Fitting a helical minibinder to a NUDIX hydrolase

This site asks a binder to cover hydrophobic side chains without stranding the charged and polar groups around them. The target is a NUDIX hydrolase from Ezakiella, or possibly one domain of it, and the surface in question spans strands, loops and a helix. Every structure here is a computed model, and whether a change helps or harms binding is a prediction that no experiment has checked.

The target sequence is: MVISCGGVVINKNNELLVLQKKNGYYCLPKGRVEEGENWETTALREVKEETNIDARIIQYIDTVYYKMNVGKGKSYPKKVKWFLMEATSFDTKPQRKEGFVYTNFISLEKAKKLLSYENERYIVRKAYKILEKNDQLYTDC

The starting binder, 75 residues long, is: QPESLEEEEERLEERYARFGIPFQIIRWIAVLRFEQQMRAAGQELTPATEEQAEAMALERLRRMAERLEARRRAQ

Folding the sequences together gives this model.
Amino acid sequence: MVISCGGVVINKNNELLVLQKKNGYYCLPKGRVEEGENWETTALREVKEETNIDARIIQYIDTVYYKMNVGKGKSYPKKVKWFLMEATSFDTKPQRKEGFVYTNFISLEKAKKLLSYENERYIVRKAYKILEKNDQLYTDC
Amino acid sequence: QPESLEEEEERLEERYARFGIPFQIIRWIAVLRFEQQMRAAGQELTPATEEQAEAMALERLRRMAERLEARRRAQ
């Protein structure tokens, strides 16, 4: 079982941090847990390494499970633990040596269309629903 | 002795937990709302205005907790 952690990172303008791979696919920042790291530390580190963005953890969102194909008809189970985060810096820089060619904050509406992977679109929808529910609660009180 | 801000926040978080409300989310929303109001009023975003928005958010959340608790007592 491969365990990764990642972030749904939102800035003060309600824009979502995304990455683009060399193959043109848009994705969220995530990466493998390293020895001795807890999950929140992994998520924050990967966001910083892949996008240069500082962030803070707001809440755990969910864990998404899938299979990672490694060729020759073999696959391994993988899971990603996703955290909702607030961006605390704004200068993005893609980690080119890991295959990322672009990163930026984009509107949530654009992100829902651009993100290439269904499980990442799912996690963004869940994050947005959490924010919307609590925004309504705050308004009603 | 006056309670520290951190101690007050921990107690407030516990109060919201009793209602199943994620305190870090609701606090984040409150701060953003006050910051948006301050920017709309022409104030610059500085460390001082951020600190002010945080203080206003905590006061609002304190009053919200009281209202939630009052509603529960009335049931």

In the starting model, the binder's second helix does most of the work. Its Ile25, Ile26 and Ile29 lie against the target helix carrying Asn134 and Tyr138, while its Trp28 reaches the target's strands. Replacements are always in the binder, and each design is built on the current lead and compared with it.

The first design changes tryptophan 28 to phenylalanine, which is predicted to stabilize the complex greatly. Tryptophan lies against the target's Ile10, Ile58, Leu84 and Leu131 and hydrogen bonds to its Glu86. Phenylalanine gives up that bond and Leu84, but keeps the other contacts and adds the target's Lys12. The binder's Arg27 now forms a salt bridge with Glu86, although its Glu35 loses one with Lys12. The smaller ring may let the helix settle more comfortably. This design becomes the current lead.

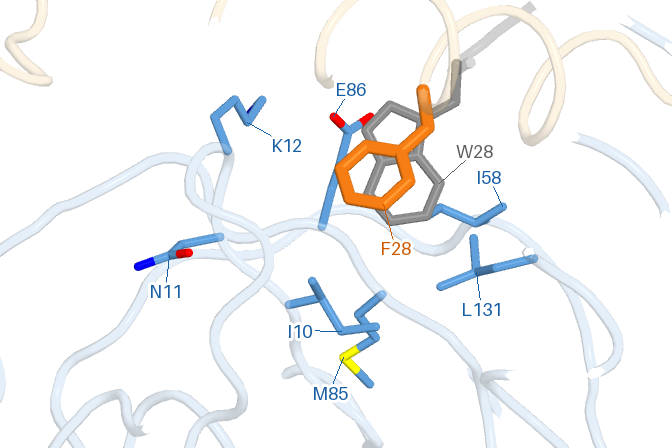
Tryptophan 28 to phenylalanine near Ile10, Ile58, Glu86 and Leu131, with the old side chain gray, the new one orange and target residues blue. These views use one predicted model apiece and draw its polar contacts as dashes; the text goes by what most predictions agree on, which may be fewer bonds.

Changing leucine 32 to phenylalanine and leucine 45 to isoleucine is predicted to destabilize the complex severely. At 32, the ring keeps leucine's contacts with the target's Lys12 and Asn14 and adds Asn13. In the binder's loop, Leu45 rests on the target's Phe90, whereas isoleucine finds no lasting partner. The Arg27 salt bridge also goes. Either replacement could be responsible.

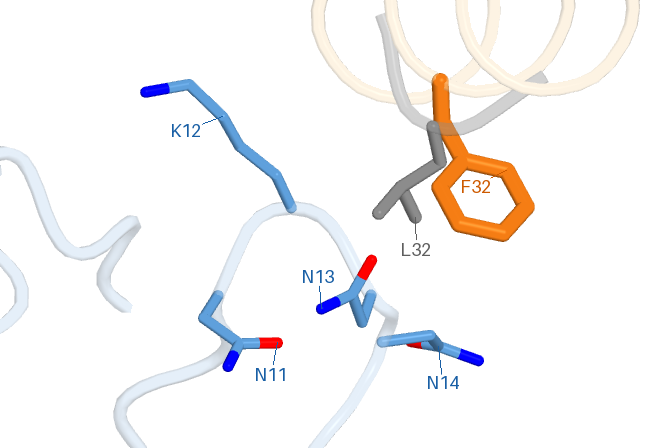
Leucine 32 to phenylalanine beside the target's Lys12, Asn13 and Asn14.

With glutamine 24 to glutamate, the prediction is a much less stable complex. Gln24, on the second helix, touches the target's Ile58, and the variant cannot be placed reliably on the target. The shape hardly changes, so the likely cost is a negative charge next to a hydrophobic side chain.

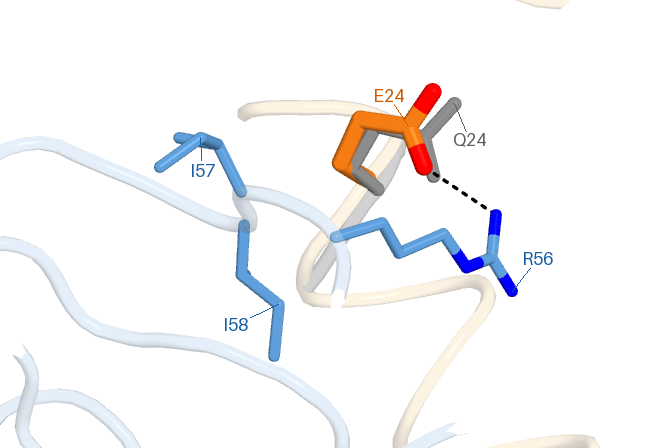
Glutamine 24 to glutamate near the target's Arg56, Ile57 and Ile58.

Isoleucine 29 to phenylalanine, together with arginine 39 to asparagine, is predicted to be strongly destabilizing. Ile29 fits against the target's Asn134, Asp135 and Tyr138, and Arg39 hydrogen bonds to its Asn13 and the backbone of Lys12. No dependable binding arrangement emerges. The ring may crowd the target helix, or asparagine may fall short of the loop.

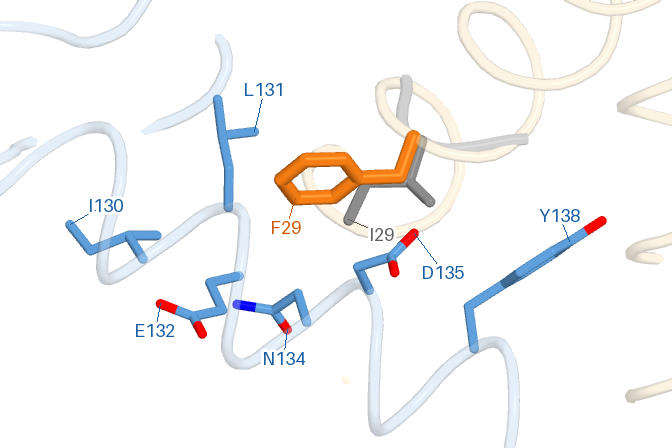
Isoleucine 29 to phenylalanine, overlaid on the earlier pose, by the target's Asn134, Asp135 and Tyr138.

Replacing arginine 33 with phenylalanine is expected to destabilize the complex sharply. Arginine makes a salt bridge with the target's Asp135, hydrogen bonds to Thr139 and lies along Tyr138. The variant's position on the target is uncertain. Phenylalanine could suit a neighboring tyrosine, but it offers the aspartate no polar partner, which plausibly explains the loss.

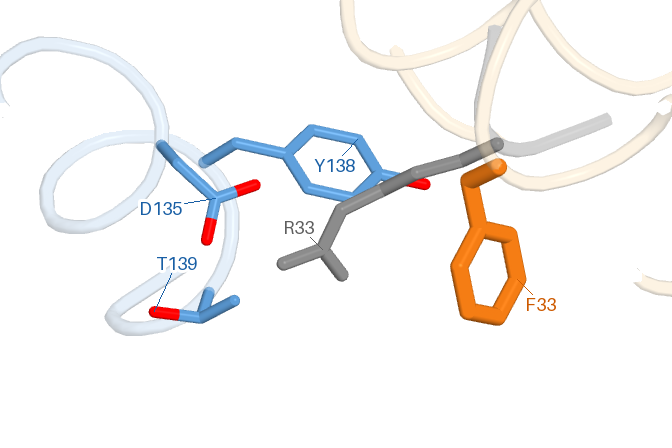
Arginine 33 to phenylalanine near the target's Asp135, Tyr138 and Thr139.

The next design combines valine 31 to aspartate with leucine 32 to isoleucine, and predicted stability falls steeply. Both original residues touch the target's Lys12, and the model no longer settles on a binding mode. Aspartate might seem a natural partner for lysine, but valine probably covers the hydrocarbon part of that side chain. Both new residues also favor helices less than leucine does.

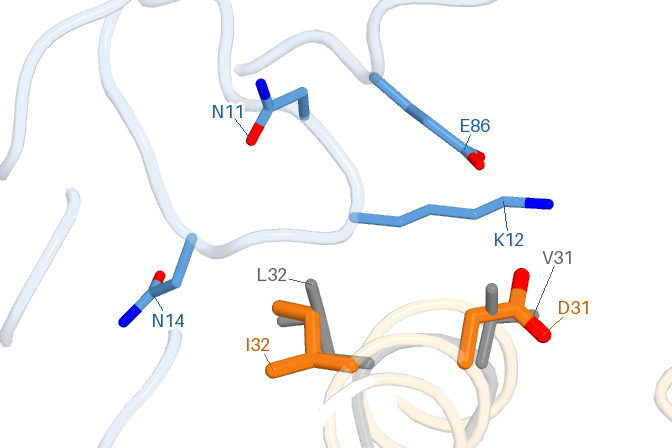
Valine 31 to aspartate and leucine 32 to isoleucine near the target's Lys12, Asn14 and Glu86.

For arginine 27 to tryptophan, a large destabilization is predicted. Arg27 sits close to the like charge of the target's Arg56 but pairs with its Glu86. Tryptophan removes both repulsion and attraction, and no trustworthy complex results. The salt bridge seems to be worth more than the repulsion costs.

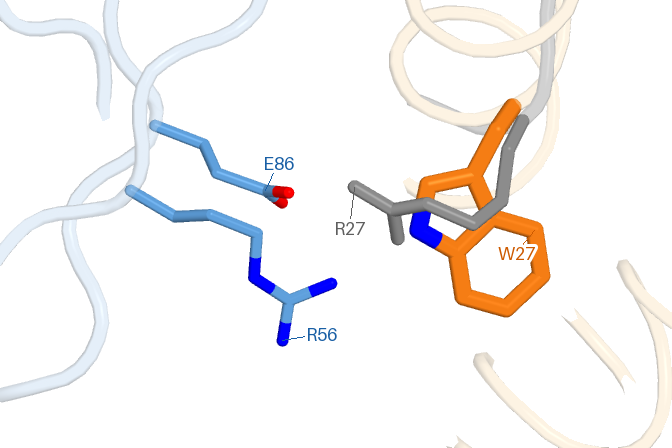
Arginine 27 to tryptophan, overlaid on the earlier pose, with the target's Arg56 and Glu86.

Isoleucine 26 to threonine with arginine 60 to proline is predicted to leave the complex far less stable. Ile26 spans the target's Asn134, Leu137 and Tyr138, while threonine retains only Tyr138. On the binder's third helix, Arg60 leans on the same tyrosine, which proline merely grazes. New contacts elsewhere do not compensate. Both replacements thin the cover over the target helix, and proline may also distort the binder.

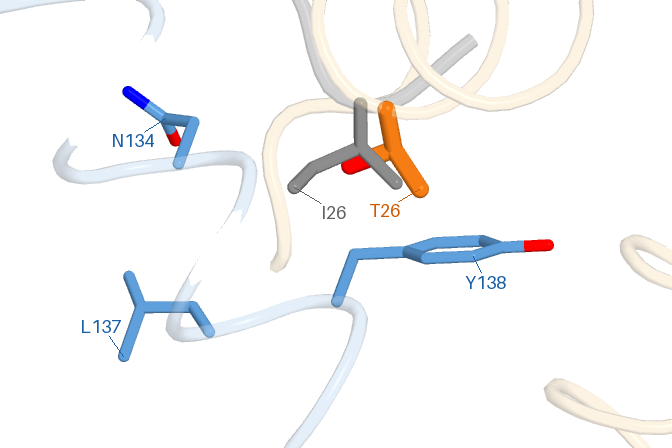
Isoleucine 26 to threonine against the target's Asn134, Leu137 and Tyr138.

Taking phenylalanine 28 to leucine is predicted to destabilize the complex heavily. The ring lies among the target's Ile10, Ile58 and Leu131, and with leucine the docking becomes unreliable. Hydrophobicity alone is evidently not enough. Leucine probably underfills a space that phenylalanine fits better than tryptophan.

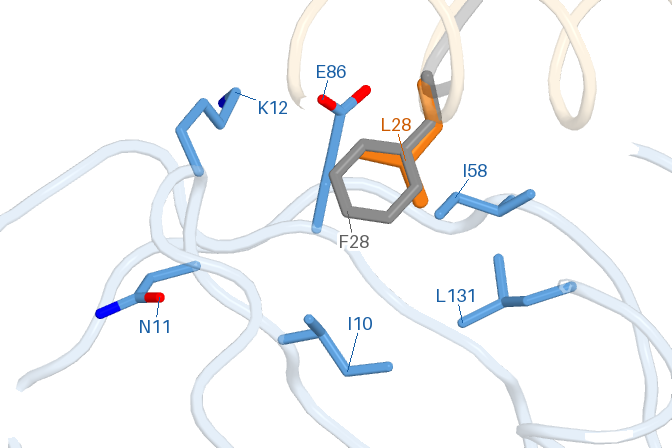
Phenylalanine 28 to leucine, overlaid on the earlier pose, among the target's Ile10, Ile58, Glu86 and Leu131.

Arginine 27 to proline brings a major predicted loss of stability. The model cannot place this variant with assurance. Like tryptophan, proline has no charge to offer the target's Glu86, and its missing backbone NH may further disturb the helix.

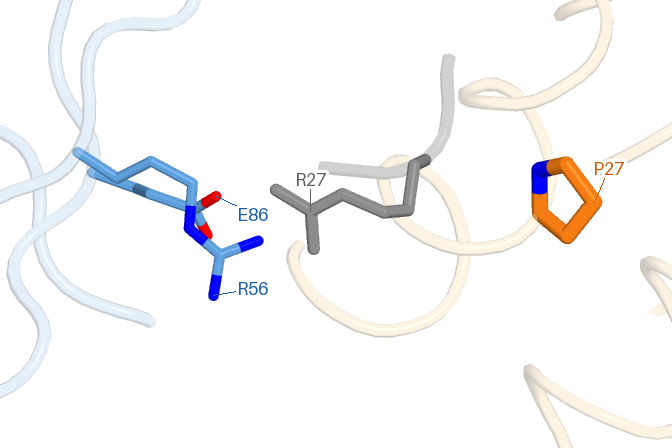
Arginine 27 to proline, overlaid on the earlier pose, near the target's Arg56 and Glu86.

When arginine 27 and arginine 39 both go to tyrosine, the complex is predicted to be greatly destabilized. The arginines engage the target's Glu86 and its Lys12 and Asn13 loop, respectively, and the variant has no well-defined pose. This fits a need for positive charge at 27, though the change at 39 may contribute.

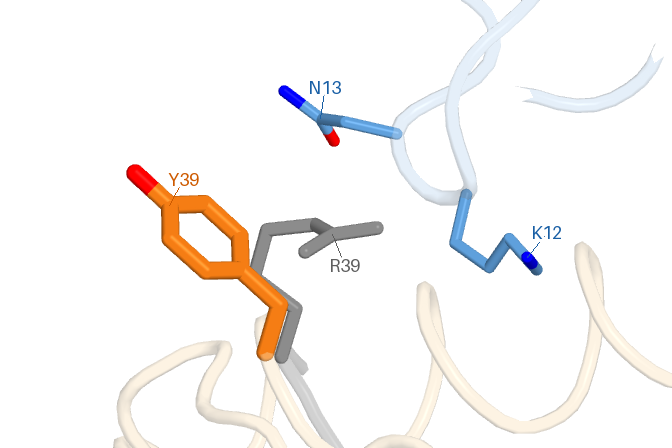
Arginine 39 to tyrosine, overlaid on the earlier pose, beside the target's Lys12 and Asn13.

Pairing proline 22 to tyrosine with arginine 33 to histidine is predicted to destabilize the complex drastically. Pro22, in the loop before the second helix, only brushes the target's Asn134 and Leu137, while Arg33 bridges to Asp135. The resulting model is too uncertain to read contacts from. Tyrosine could alter the loop, and histidine shortens the reach toward Asp135.

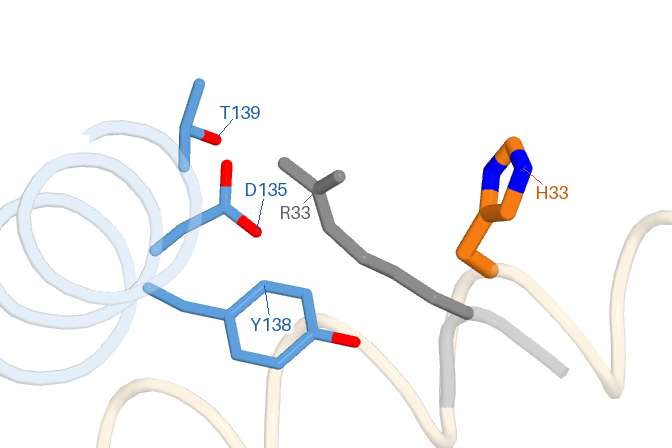
Arginine 33 to histidine, overlaid on the earlier pose, near the target's Asp135, Tyr138 and Thr139.

Leucine 32 to glutamate plus glutamate 35 to tryptophan is predicted to destabilize the complex. Glu32 only skims the target loop that leucine lies against. Trp35 keeps the contact with the target's Lys12 and adds a hydrogen bond to Asn13. Farther away, the binder's Ile25 leaves the target's Ile130 and Leu131, and Arg27 loses its salt bridge, suggesting that the helix shifts.

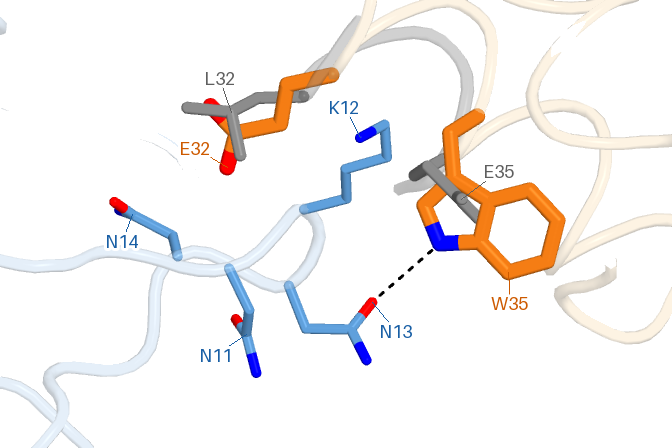
Leucine 32 to glutamate and glutamate 35 to tryptophan beside the target's Lys12, Asn13 and Asn14.

A steep drop in predicted stability follows leucine 32 to tyrosine with glutamate 35 to aspartate. Tyrosine adds the target's Asn13 to leucine's contacts, but the shorter Asp35 scarcely reaches Lys12. The binder's Ile25 again loses the target's Ile130 and Leu131, and Ile26 loses Leu137. Changes at this loop may cost packing at the other end of the helix.

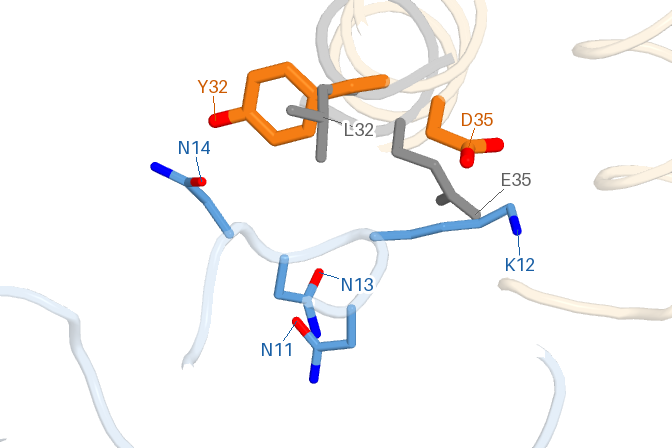
Leucine 32 to tyrosine and glutamate 35 to aspartate beside the target's Lys12, Asn13 and Asn14.

Arginine 33 to histidine with glutamate 50 to serine is predicted to stabilize the complex. Histidine trades the salt bridge to the target's Asp135 for a hydrogen bond and stays against Tyr138, losing Thr139. On the third helix, Ser50 gives up glutamate's contact with the target's Phe90 but hydrogen bonds to Lys12. The binder's Leu45 gains that loop too, and its Glu9 pairs with the target's Arg56. Neither replacement can take sole credit, but histidine is tolerable here, which casts suspicion on Tyr22 in the earlier pairing. This design is now the current lead.

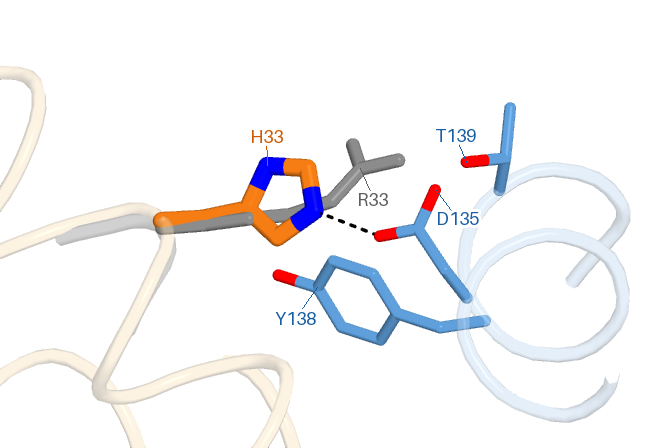
Arginine 33 to histidine with the target's Asp135, Tyr138 and Thr139.

Methionine 38 to phenylalanine alongside leucine 45 to isoleucine is predicted to make the complex less stable. Neither residue at 38 holds a contact with the target. Leu45 touches the target's Asn11, Lys12, Asn13 and Phe90, but isoleucine keeps only Asn13 and Phe90, and the Ser50 hydrogen bond disappears. Branching near the backbone may suit this loop poorly, though Phe38 could act indirectly.

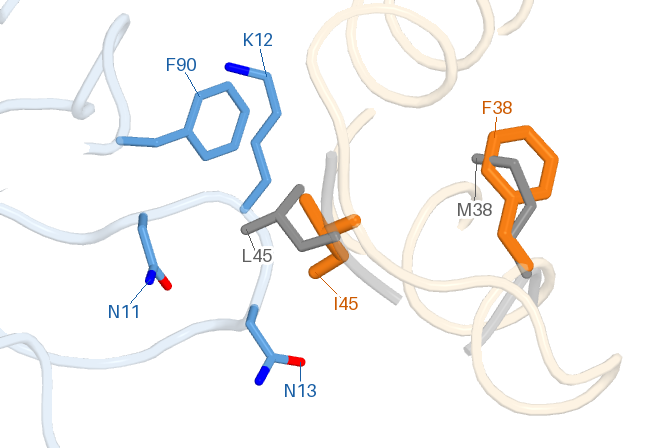
Methionine 38 to phenylalanine and leucine 45 to isoleucine near the target's Asn11, Lys12, Asn13 and Phe90.

Isoleucine 25 to valine with threonine 46 to asparagine leaves predicted stability essentially unchanged. Valine keeps the target's Ile58 and Asn134 and adds Gln59 and Ile130, while either loop residue at 46 just grazes Phe90. The Glu9 salt bridge is lost, so gains and losses may cancel. The current lead stays.

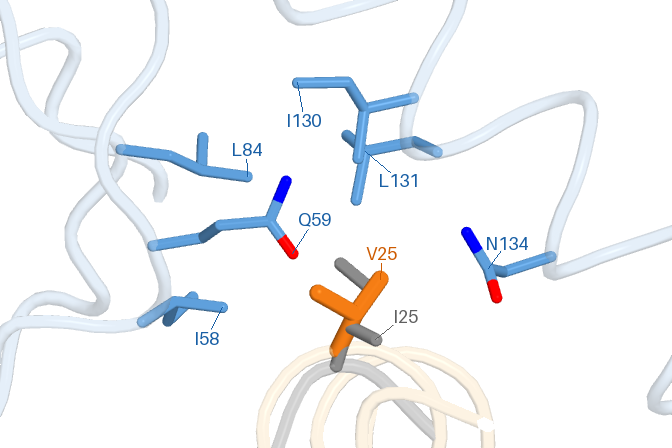
Isoleucine 25 to valine near the target's Ile58, Gln59, Ile130 and Asn134.

The best design overall carries tryptophan 28 to phenylalanine, arginine 33 to histidine and glutamate 50 to serine. Its interface is modelled with confidence, and its complex is predicted to be far more stable than the starting one.

Its sequence is: QPESLEEEEERLEERYARFGIPFQIIRFIAVLHFEQQMRAAGQELTPATSEQAEAMALERLRRMAERLEARRRAQ

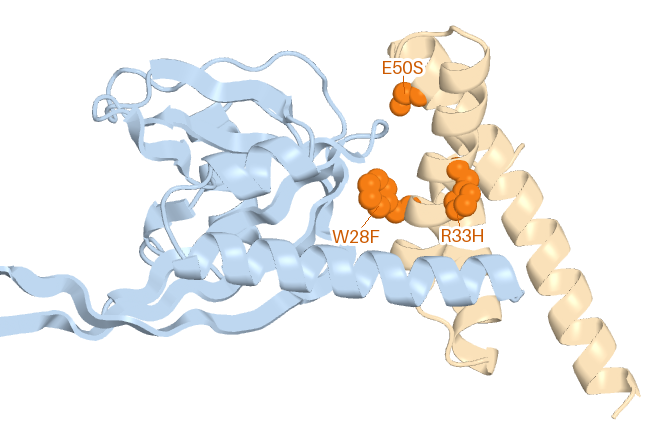
The whole final complex, with the target pale blue, the binder pale orange and side chains that differ from the start as orange spheres.

For this target, the predictions favor phenylalanine at binder position 28, against the target's Ile10, Ile58 and Leu131, over either tryptophan or leucine. They favor arginine at 27 to meet the target's Glu86, neutral glutamine over glutamate at 24, and a hydrogen bond donor at 33 for its Asp135. Aliphatic residues at 25, 26 and 29 cover the target helix, with Arg60 helping over Tyr138. Around the target's Lys12 loop, the favored binder set is Val31, Leu32, Glu35, Arg39, Leu45 and Ser50, although that evidence comes from paired replacements. The models argue against proline in the contacting helices, aromatic rings at 27, 29 or 32, and acidic groups where a side chain supplies hydrophobic cover.